A helical minibinder against a response regulator

Our starting design is a 66-residue minibinder that lays two helices against a mostly helical face of its target, a response regulator transcription factor.

The target sequence: MHALKTYIVEDSPVIRESLVALLEESVPVEVVGTAEDELTALNWMGDHQRPDDCDLVIVDIYLKGGSGLGVLKAGAGVYKPAKWVVFSNHATPEMRNRCLELGADCVFDKSNEIDELLLYCNRLASNDEAADEKPVPPPVEPTETAPGATASPTAGLA

The starting binder: MFTPEQRAEYNRLLEKESIFYKFFRLILRYNENWSIEKKAEALRRFKRAYLESQREFKELFERAAQ

Backbone model:
Amino acid sequence: MHALKTYIVEDSPVIRESLVALLEESVPVEVVGTAEDELTALNWMGDHQRPDDCDLVIVDIYLKGGSGLGVLKAGAGVYKPAKWVVFSNHATPEMRNRCLELGADCVFDKSNEIDELLLYCNRLASNDEAADEKPVPPPVEPTETAPGATASPTAGLA
Amino acid sequence: MFTPEQRAEYNRLLEKESIFYKFFRLILRYNENWSIEKKAEALRRFKRAYLESQREFKELFERAAQ
Repeated sequence: MHALKTYIVEDSPVIRESLVALLEESVPVEVVGTAEDELTALNWMGDHQRPDDCDLVIVDIYLKGGSGLGVLKAGAGVYKPAKWVVFSNHATPEMRNRCLELGADCVFDKSNEIDELLLYCNRLASNDEAADEKPVPPPVEPTETAPGATASPTAGLA
Repeated sequence: MFTPEQRAEYNRLLEKESIFYKFFRLILRYNENWSIEKKAEALRRFKRAYLESQREFKELFERAAQ
């Protein structure tokens, strides 16, 4: 399992420091940079264009004095190899849809979906996307190909 | 005694504090097997954020009392 190189856009020092600590100590994440505003984030991304420079961008769209939607809009279409996660307060259905339209891969609410962010990080780091949505399949007899292993040819081994 | 603006600030501080405590609970839950030294290090990182949060509440209350 390889640590996800993660960039965080968050303007609250309390939340930013706490989020960095949570991610680096609890899931396979290496925070490679942070920004408090759109310009800083976009400049950093302009300087780090290689595919293995960054695996994950976490952005808060309610930045003080600015718009985190600008980071998402300008970055997600260009910085495509990285996954884009919006992690923000008050993620209404309308805001979630807007973020997804702008290129976010996932949206998580800071108040209610912190566990979901951590689970996402674990699954992304494992490269086991098929397992995210499915319980372990029931024991399956017989052939080398079994129904529970969509990413593996031999589900019964899993 | 809070103005509407002060009430909104108070609610933002409460929300930030709530999120902070959730982060703190989760880091400990995911790391139950940490040594005492490692847990103490995590507590020091979170203690600075906690003290900043408490300072923000204190400043709001002091302004409201004027």

The binder's first helix covers a hydrophobic patch, with F23 in the middle and I19, L26 and I27 around it. Its second helix sets F46 against the target's S18 and A21, while K38 and R45 form salt bridges with the target's E25. Every structure and outcome here comes from computation, and none from an experiment. We compare each design with the best so far, which we call the reference.

We begin with R29I, in the first helix, where the arginine pairs with the target's D115. The computed result is far weaker binding. The binder cannot be placed reliably, so there are no new contacts to inspect, though losing the charge pair is a plausible cause.

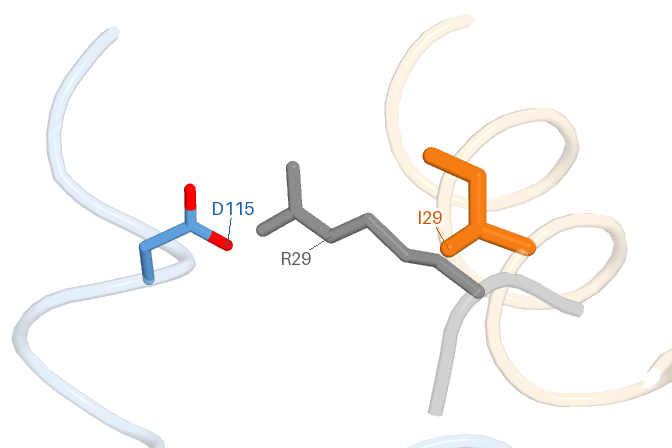
R29I beside the target's D115, with the old side chain gray, the new one orange and target residues blue. Throughout, dashed lines are the polar contacts of just the one model drawn; a bond that most other predictions lack is treated as absent in the text.

Next comes F23A/E41K. F23 nestles among the target's I15, S18, L19, L22, F87 and I114, while E41, in the second helix, has no lasting contact. Following these edits, the modelled complex shows improved binding, and this becomes the reference. A23 reaches only L22, K41 finds no steady partner, and the binder's K38 loses its bridge to E25. The contacts do not explain the gain. Lysine may suit the acidic target surface nearby, but we cannot separate the edits.

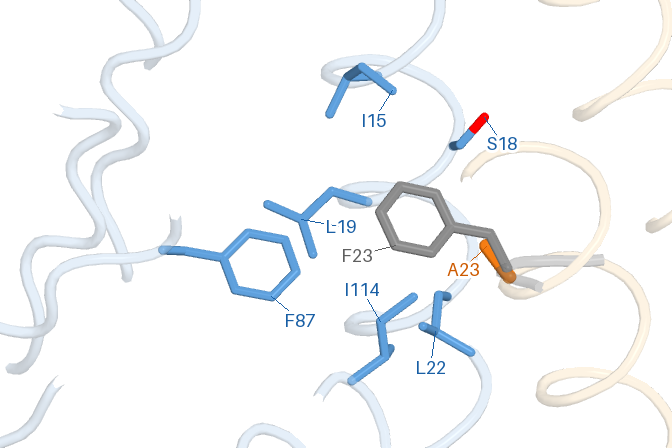
F23A among the target's I15, S18, L19, L22, F87 and I114.

E15D shortens a first-helix glutamate that hydrogen bonds to N89, in a target loop. With it introduced, predicted affinity falls. Aspartate keeps the charge but only grazes N89, which suggests that reach matters here.

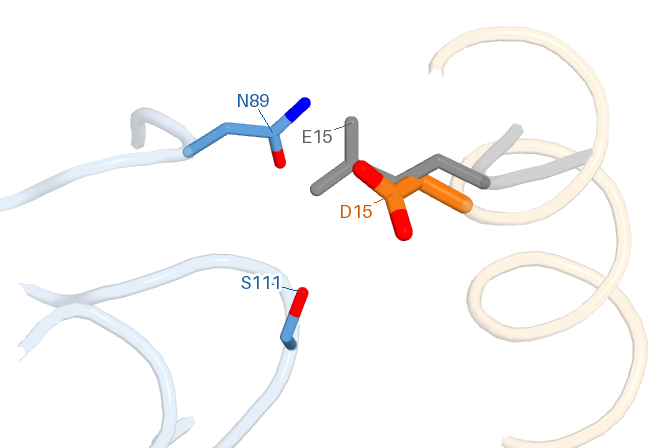
E15D near the target's N89 and S111.

I19P/I27F changes two first-helix residues: I19 rests against the target's I15 and K110, and I27 against its L22 and E25. The prediction marks this as probably a far worse binder. No dependable arrangement emerges. Proline, which disrupts helical hydrogen bonding, is the natural suspect, although this pair alone cannot establish that.

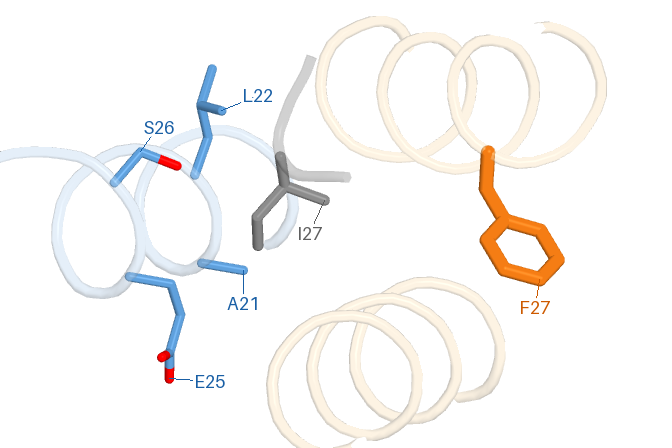
I27F, laid onto the reference pose, with the target's A21, L22, E25 and S26.

R45A removes a second-helix arginine that lies against the target's A21 and bridges to E24 and E25. Against the reference, the expected outcome is a large loss of binding. The complex is left uncertain, presumably because alanine offers neither the charge nor the length to engage those glutamates.

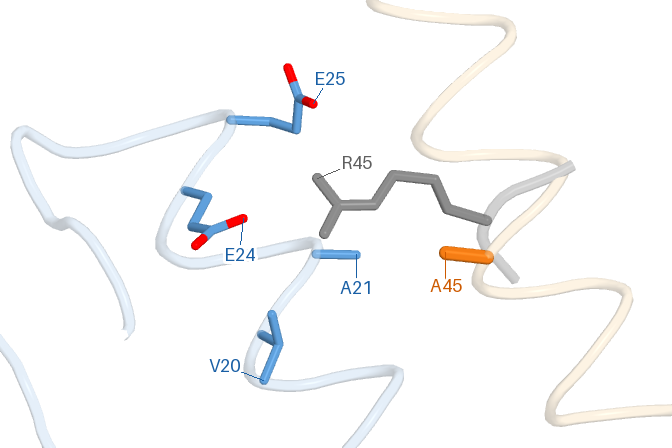
R45A, overlaid on the reference pose, with the target's V20, A21, E24 and E25.

Now take R29L/F46Y. In this reference R29 has no stable partner, while F46 covers the target's S18 and A21. The prediction: a far worse binder, with no trustworthy placement. Burying a tyrosine hydroxyl may be costly, or the arginine's charge may matter even without a steady contact.

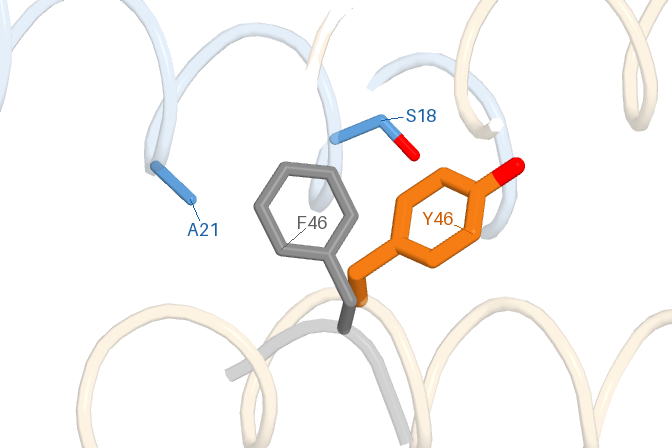
F46Y, laid onto the reference pose, against the target's S18 and A21.

E15L returns to the glutamate that bonds to the target's N89. Binding is computed to be far weaker, and the binder's position is unresolved. Leucine's side chain cannot hydrogen bond, so together with E15D this suggests a need for both polarity and length.

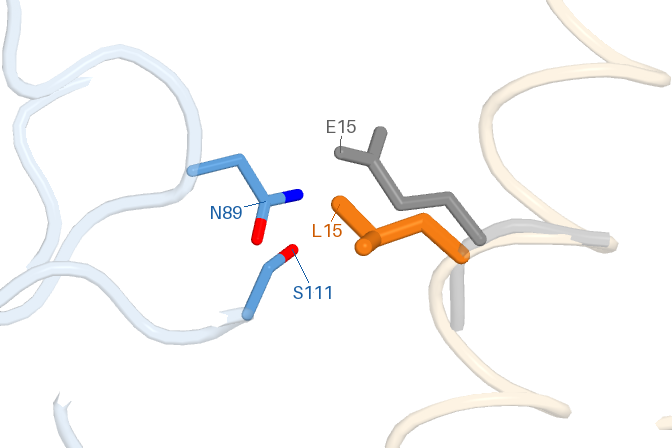
E15L, superimposed on the reference pose, near the target's N89 and S111.

Y30L/R45I replaces the first-helix tyrosine touching the target's S26 and L118, along with the arginine bridging to E24 and E25. After these edits, the complex shows severely impaired binding in the prediction, with no reliable geometry. Isoleucine cannot make those salt bridges, which fits R45A, but losing the ring may also contribute.

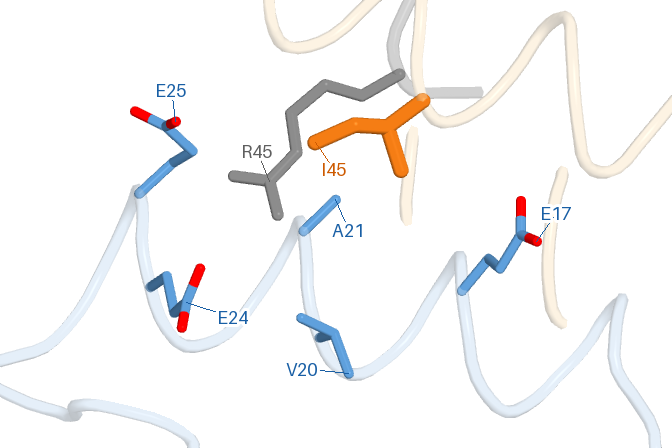
R45I, laid onto the reference pose, with the target's E17, A21, E24 and E25.

In N31L/E56N, the first-helix asparagine hydrogen bonds to the target's S26, and the second-helix glutamate just brushes V14. With both replaced, predicted affinity drops sharply, and no clear complex forms in the model. The lost hydrogen bond seems the likelier cause, though neither edit is tested alone.

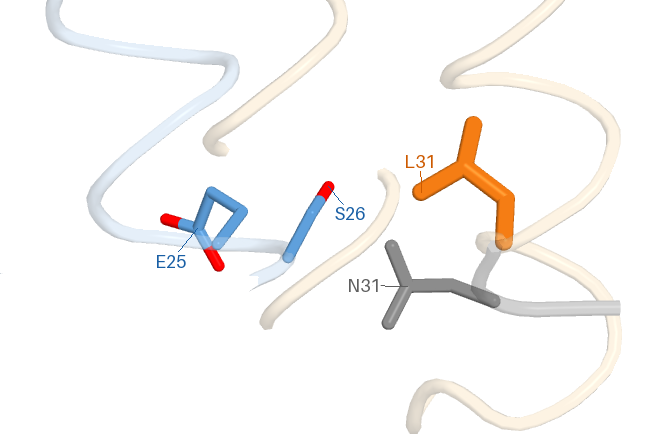
N31L, overlaid on the reference pose, beside the target's E25 and S26.

Y30H/R45L revisits the tyrosine on the target's S26 and L118 and the arginine at its glutamates. This is probably a much worse binder, by the computed ranking. Again the placement is uncertain. Every design lacking R45 has fared badly, which points to the arginine and leaves the effect of histidine unknown.

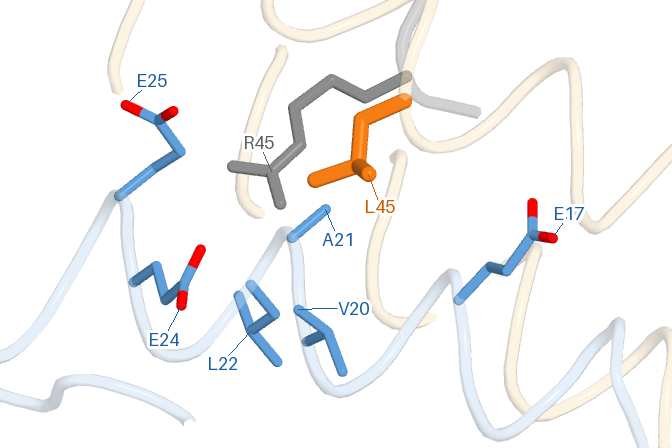
R45L, laid onto the reference pose, with the target's E17, A21, E24 and E25.

K16E reverses the charge of a first-helix residue that leans on the target's I15. Relative to the reference, the predicted outcome is a gain in binding, and we carry it forward. Glutamate keeps the I15 contact and adds a hydrogen bond to S12 in the adjoining target loop, a likely source of the improvement.

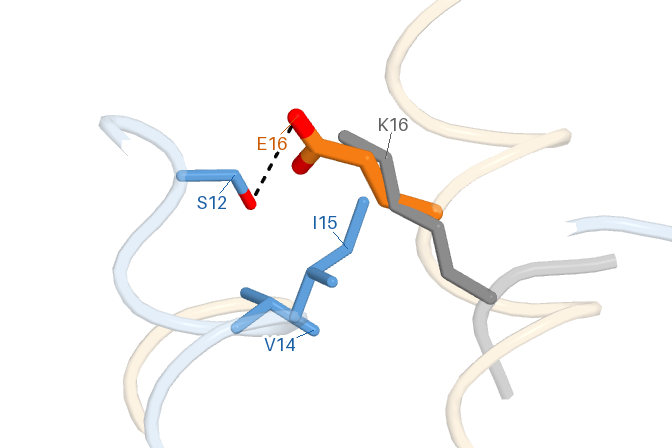
K16E with the target's S12, V14 and I15.

A23F/W34K restores phenylalanine where alanine touches only the target's L22, and replaces a loop tryptophan lying against E25. The prediction: a better binder, and our new reference. F23 fills its hydrophobic patch again, while K34 makes no steady contact. The binder's F20 now meets V14 and S18, and its K41 meets E25, though N31 loses its bond to S26. Fuller packing and added positive charge could both help. Since the design that removed F23 also improved, we should be cautious about crediting the ring alone.

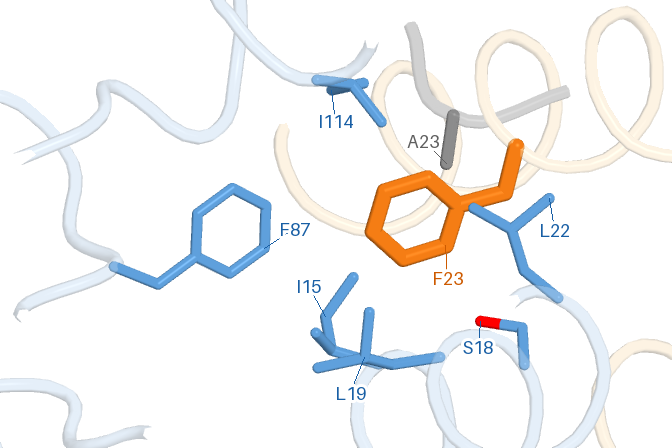
A23F among the target's I15, S18, L19, L22, F87 and I114.

E16Y/Y30I changes the glutamate at the target's S12 and I15 and the tyrosine at its S26 and L118. Here the computation gives weaker binding. Y16 spreads over S12, V14 and I15 without the hydrogen bond, and I30 no longer reaches L118. Other contacts rearrange too, but either of these losses could outweigh the added packing.

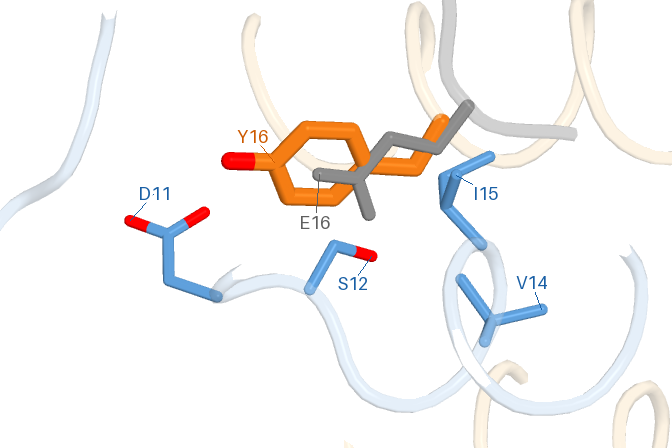
E16Y with the target's D11, S12, V14 and I15.

On the second helix, K38R/A49L alters a lysine that again bridges to the target's E25 and an alanine against S18. Following these edits, modelled binding is greatly impaired. Yet R38 keeps the bridge and adds a backbone hydrogen bond, and L49 touches E17 as well as S18. Elsewhere, the binder's K41 loses E25 and its F23 loses I15, so the larger side chains may disturb the surrounding fit.

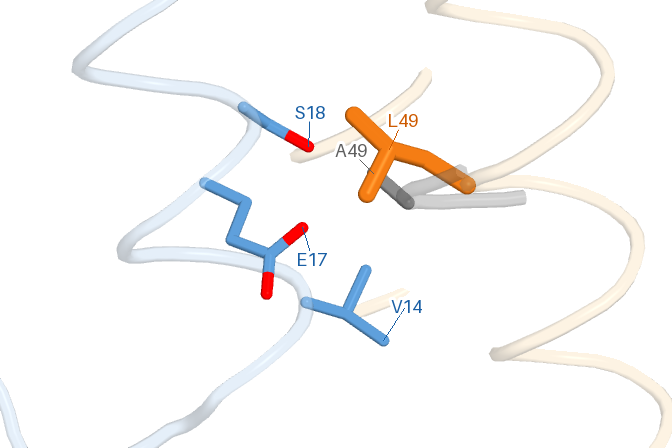
A49L against the target's V14, E17 and S18.

N31K replaces an asparagine that now bonds to the backbone of the target's E25. With lysine in place, predicted affinity falls steeply. K31 finds no stable partner and the binder shifts, with F20, F23 and Y30 parting from the target's V14, I15 and S26, respectively. This spot seems to need a compact hydrogen-bonding group more than a positive charge.

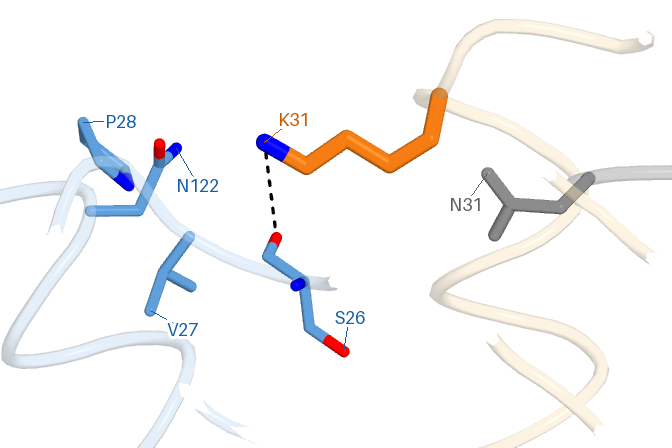
N31K, with the old binder laid onto the new pose, near the target's S26, V27, P28 and N122.

S53L changes a second-helix serine touching the target's V14. We read the prediction as probably a neutral change, and the reference stays. Leucine touches the same valine, suggesting that extra bulk adds little at this edge.

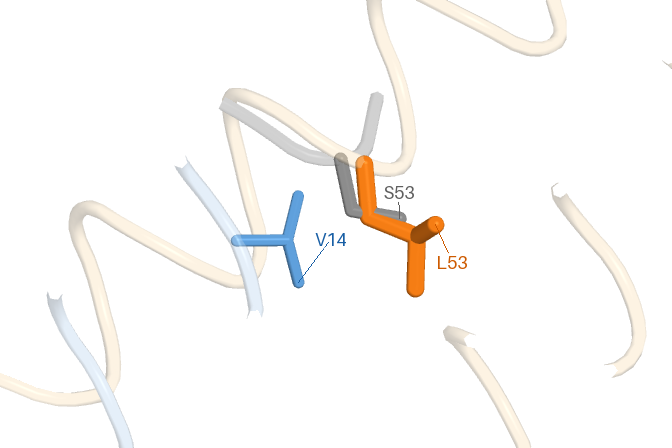
S53L beside the target's V14.

F23E replaces the ring seated among the target's I15, S18, L19, L22, F87 and I114. Compared with the reference, the computed outcome is a large loss of binding, with no credible placement. Alanine was tolerated here in an earlier design, so burying a charge is probably a greater problem than losing the ring.

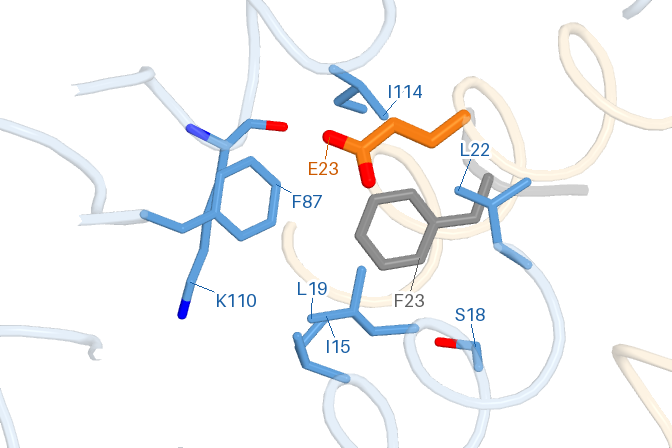
F23E, laid onto the reference pose, among the target's I15, L19, L22, F87 and I114.

I27F, now on its own, replaces the isoleucine against the target's L22 and E25. The prediction: a better binder, which becomes the reference. F27 lies against E25 and gives up L22. Nearby, the binder's N31 trades its bond to the E25 backbone for one to S26, and K34 takes up that backbone, while K38 loses its bridge and K41 its packing there. The benefit may come from this reorganized network. It also strengthens our suspicion of proline in I19P/I27F, although the background differs.

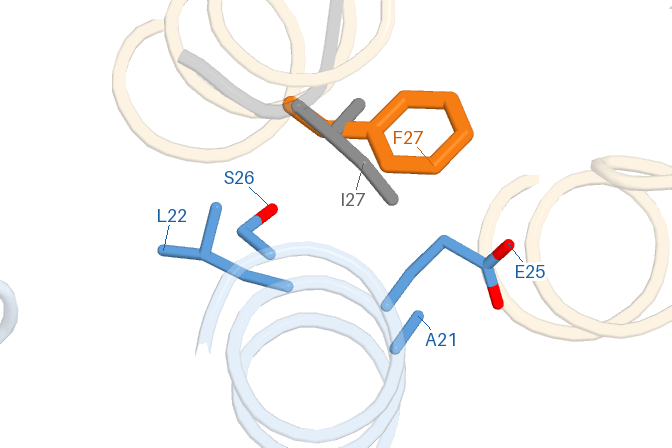
I27F with the target's A21, L22, E25 and S26.

The best design overall is therefore K16E/I27F/W34K/E41K, which is predicted to bind far better than the start and has a confidently modelled interface.

Its sequence: MFTPEQRAEYNRLLEEESIFYKFFRLFLRYNENKSIEKKAKALRRFKRAYLESQREFKELFERAAQ

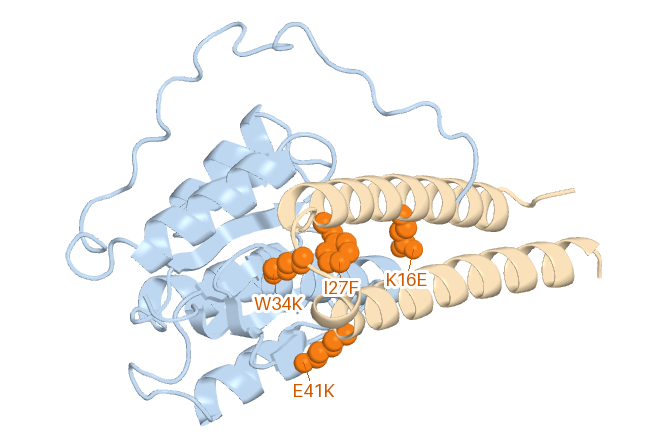
The whole final complex, with the target pale blue, the binder pale orange and the side chains of K16E/I27F/W34K/E41K as orange spheres.

So what does this target want? The predictions favor a nonpolar center, with binder position 23 facing the target's I15, L19, L22, F87 and I114. The best design has phenylalanine there, supported by its I19, F20, L26 and F46, and does better with phenylalanine than isoleucine at 27. Toward the target's loops, the predictions favor glutamates at binder positions 15 and 16, the first reaching N89 and H90 and the second S12.

Along the target's acidic helix, they favor the long, positive R45, which pairs with E17 in the final model, and a compact hydrogen-bonding N31 beside the target's S26. The best design also has lysines at 34 and 41, neither tested alone, and keeps R29 and Y30 facing the target's D115. The things to avoid, on these predictions, are a negative charge at 23, a shorter or nonpolar residue at 15, lysine at 31, nonpolar replacements for R29 or R45, and probably proline within the first helix.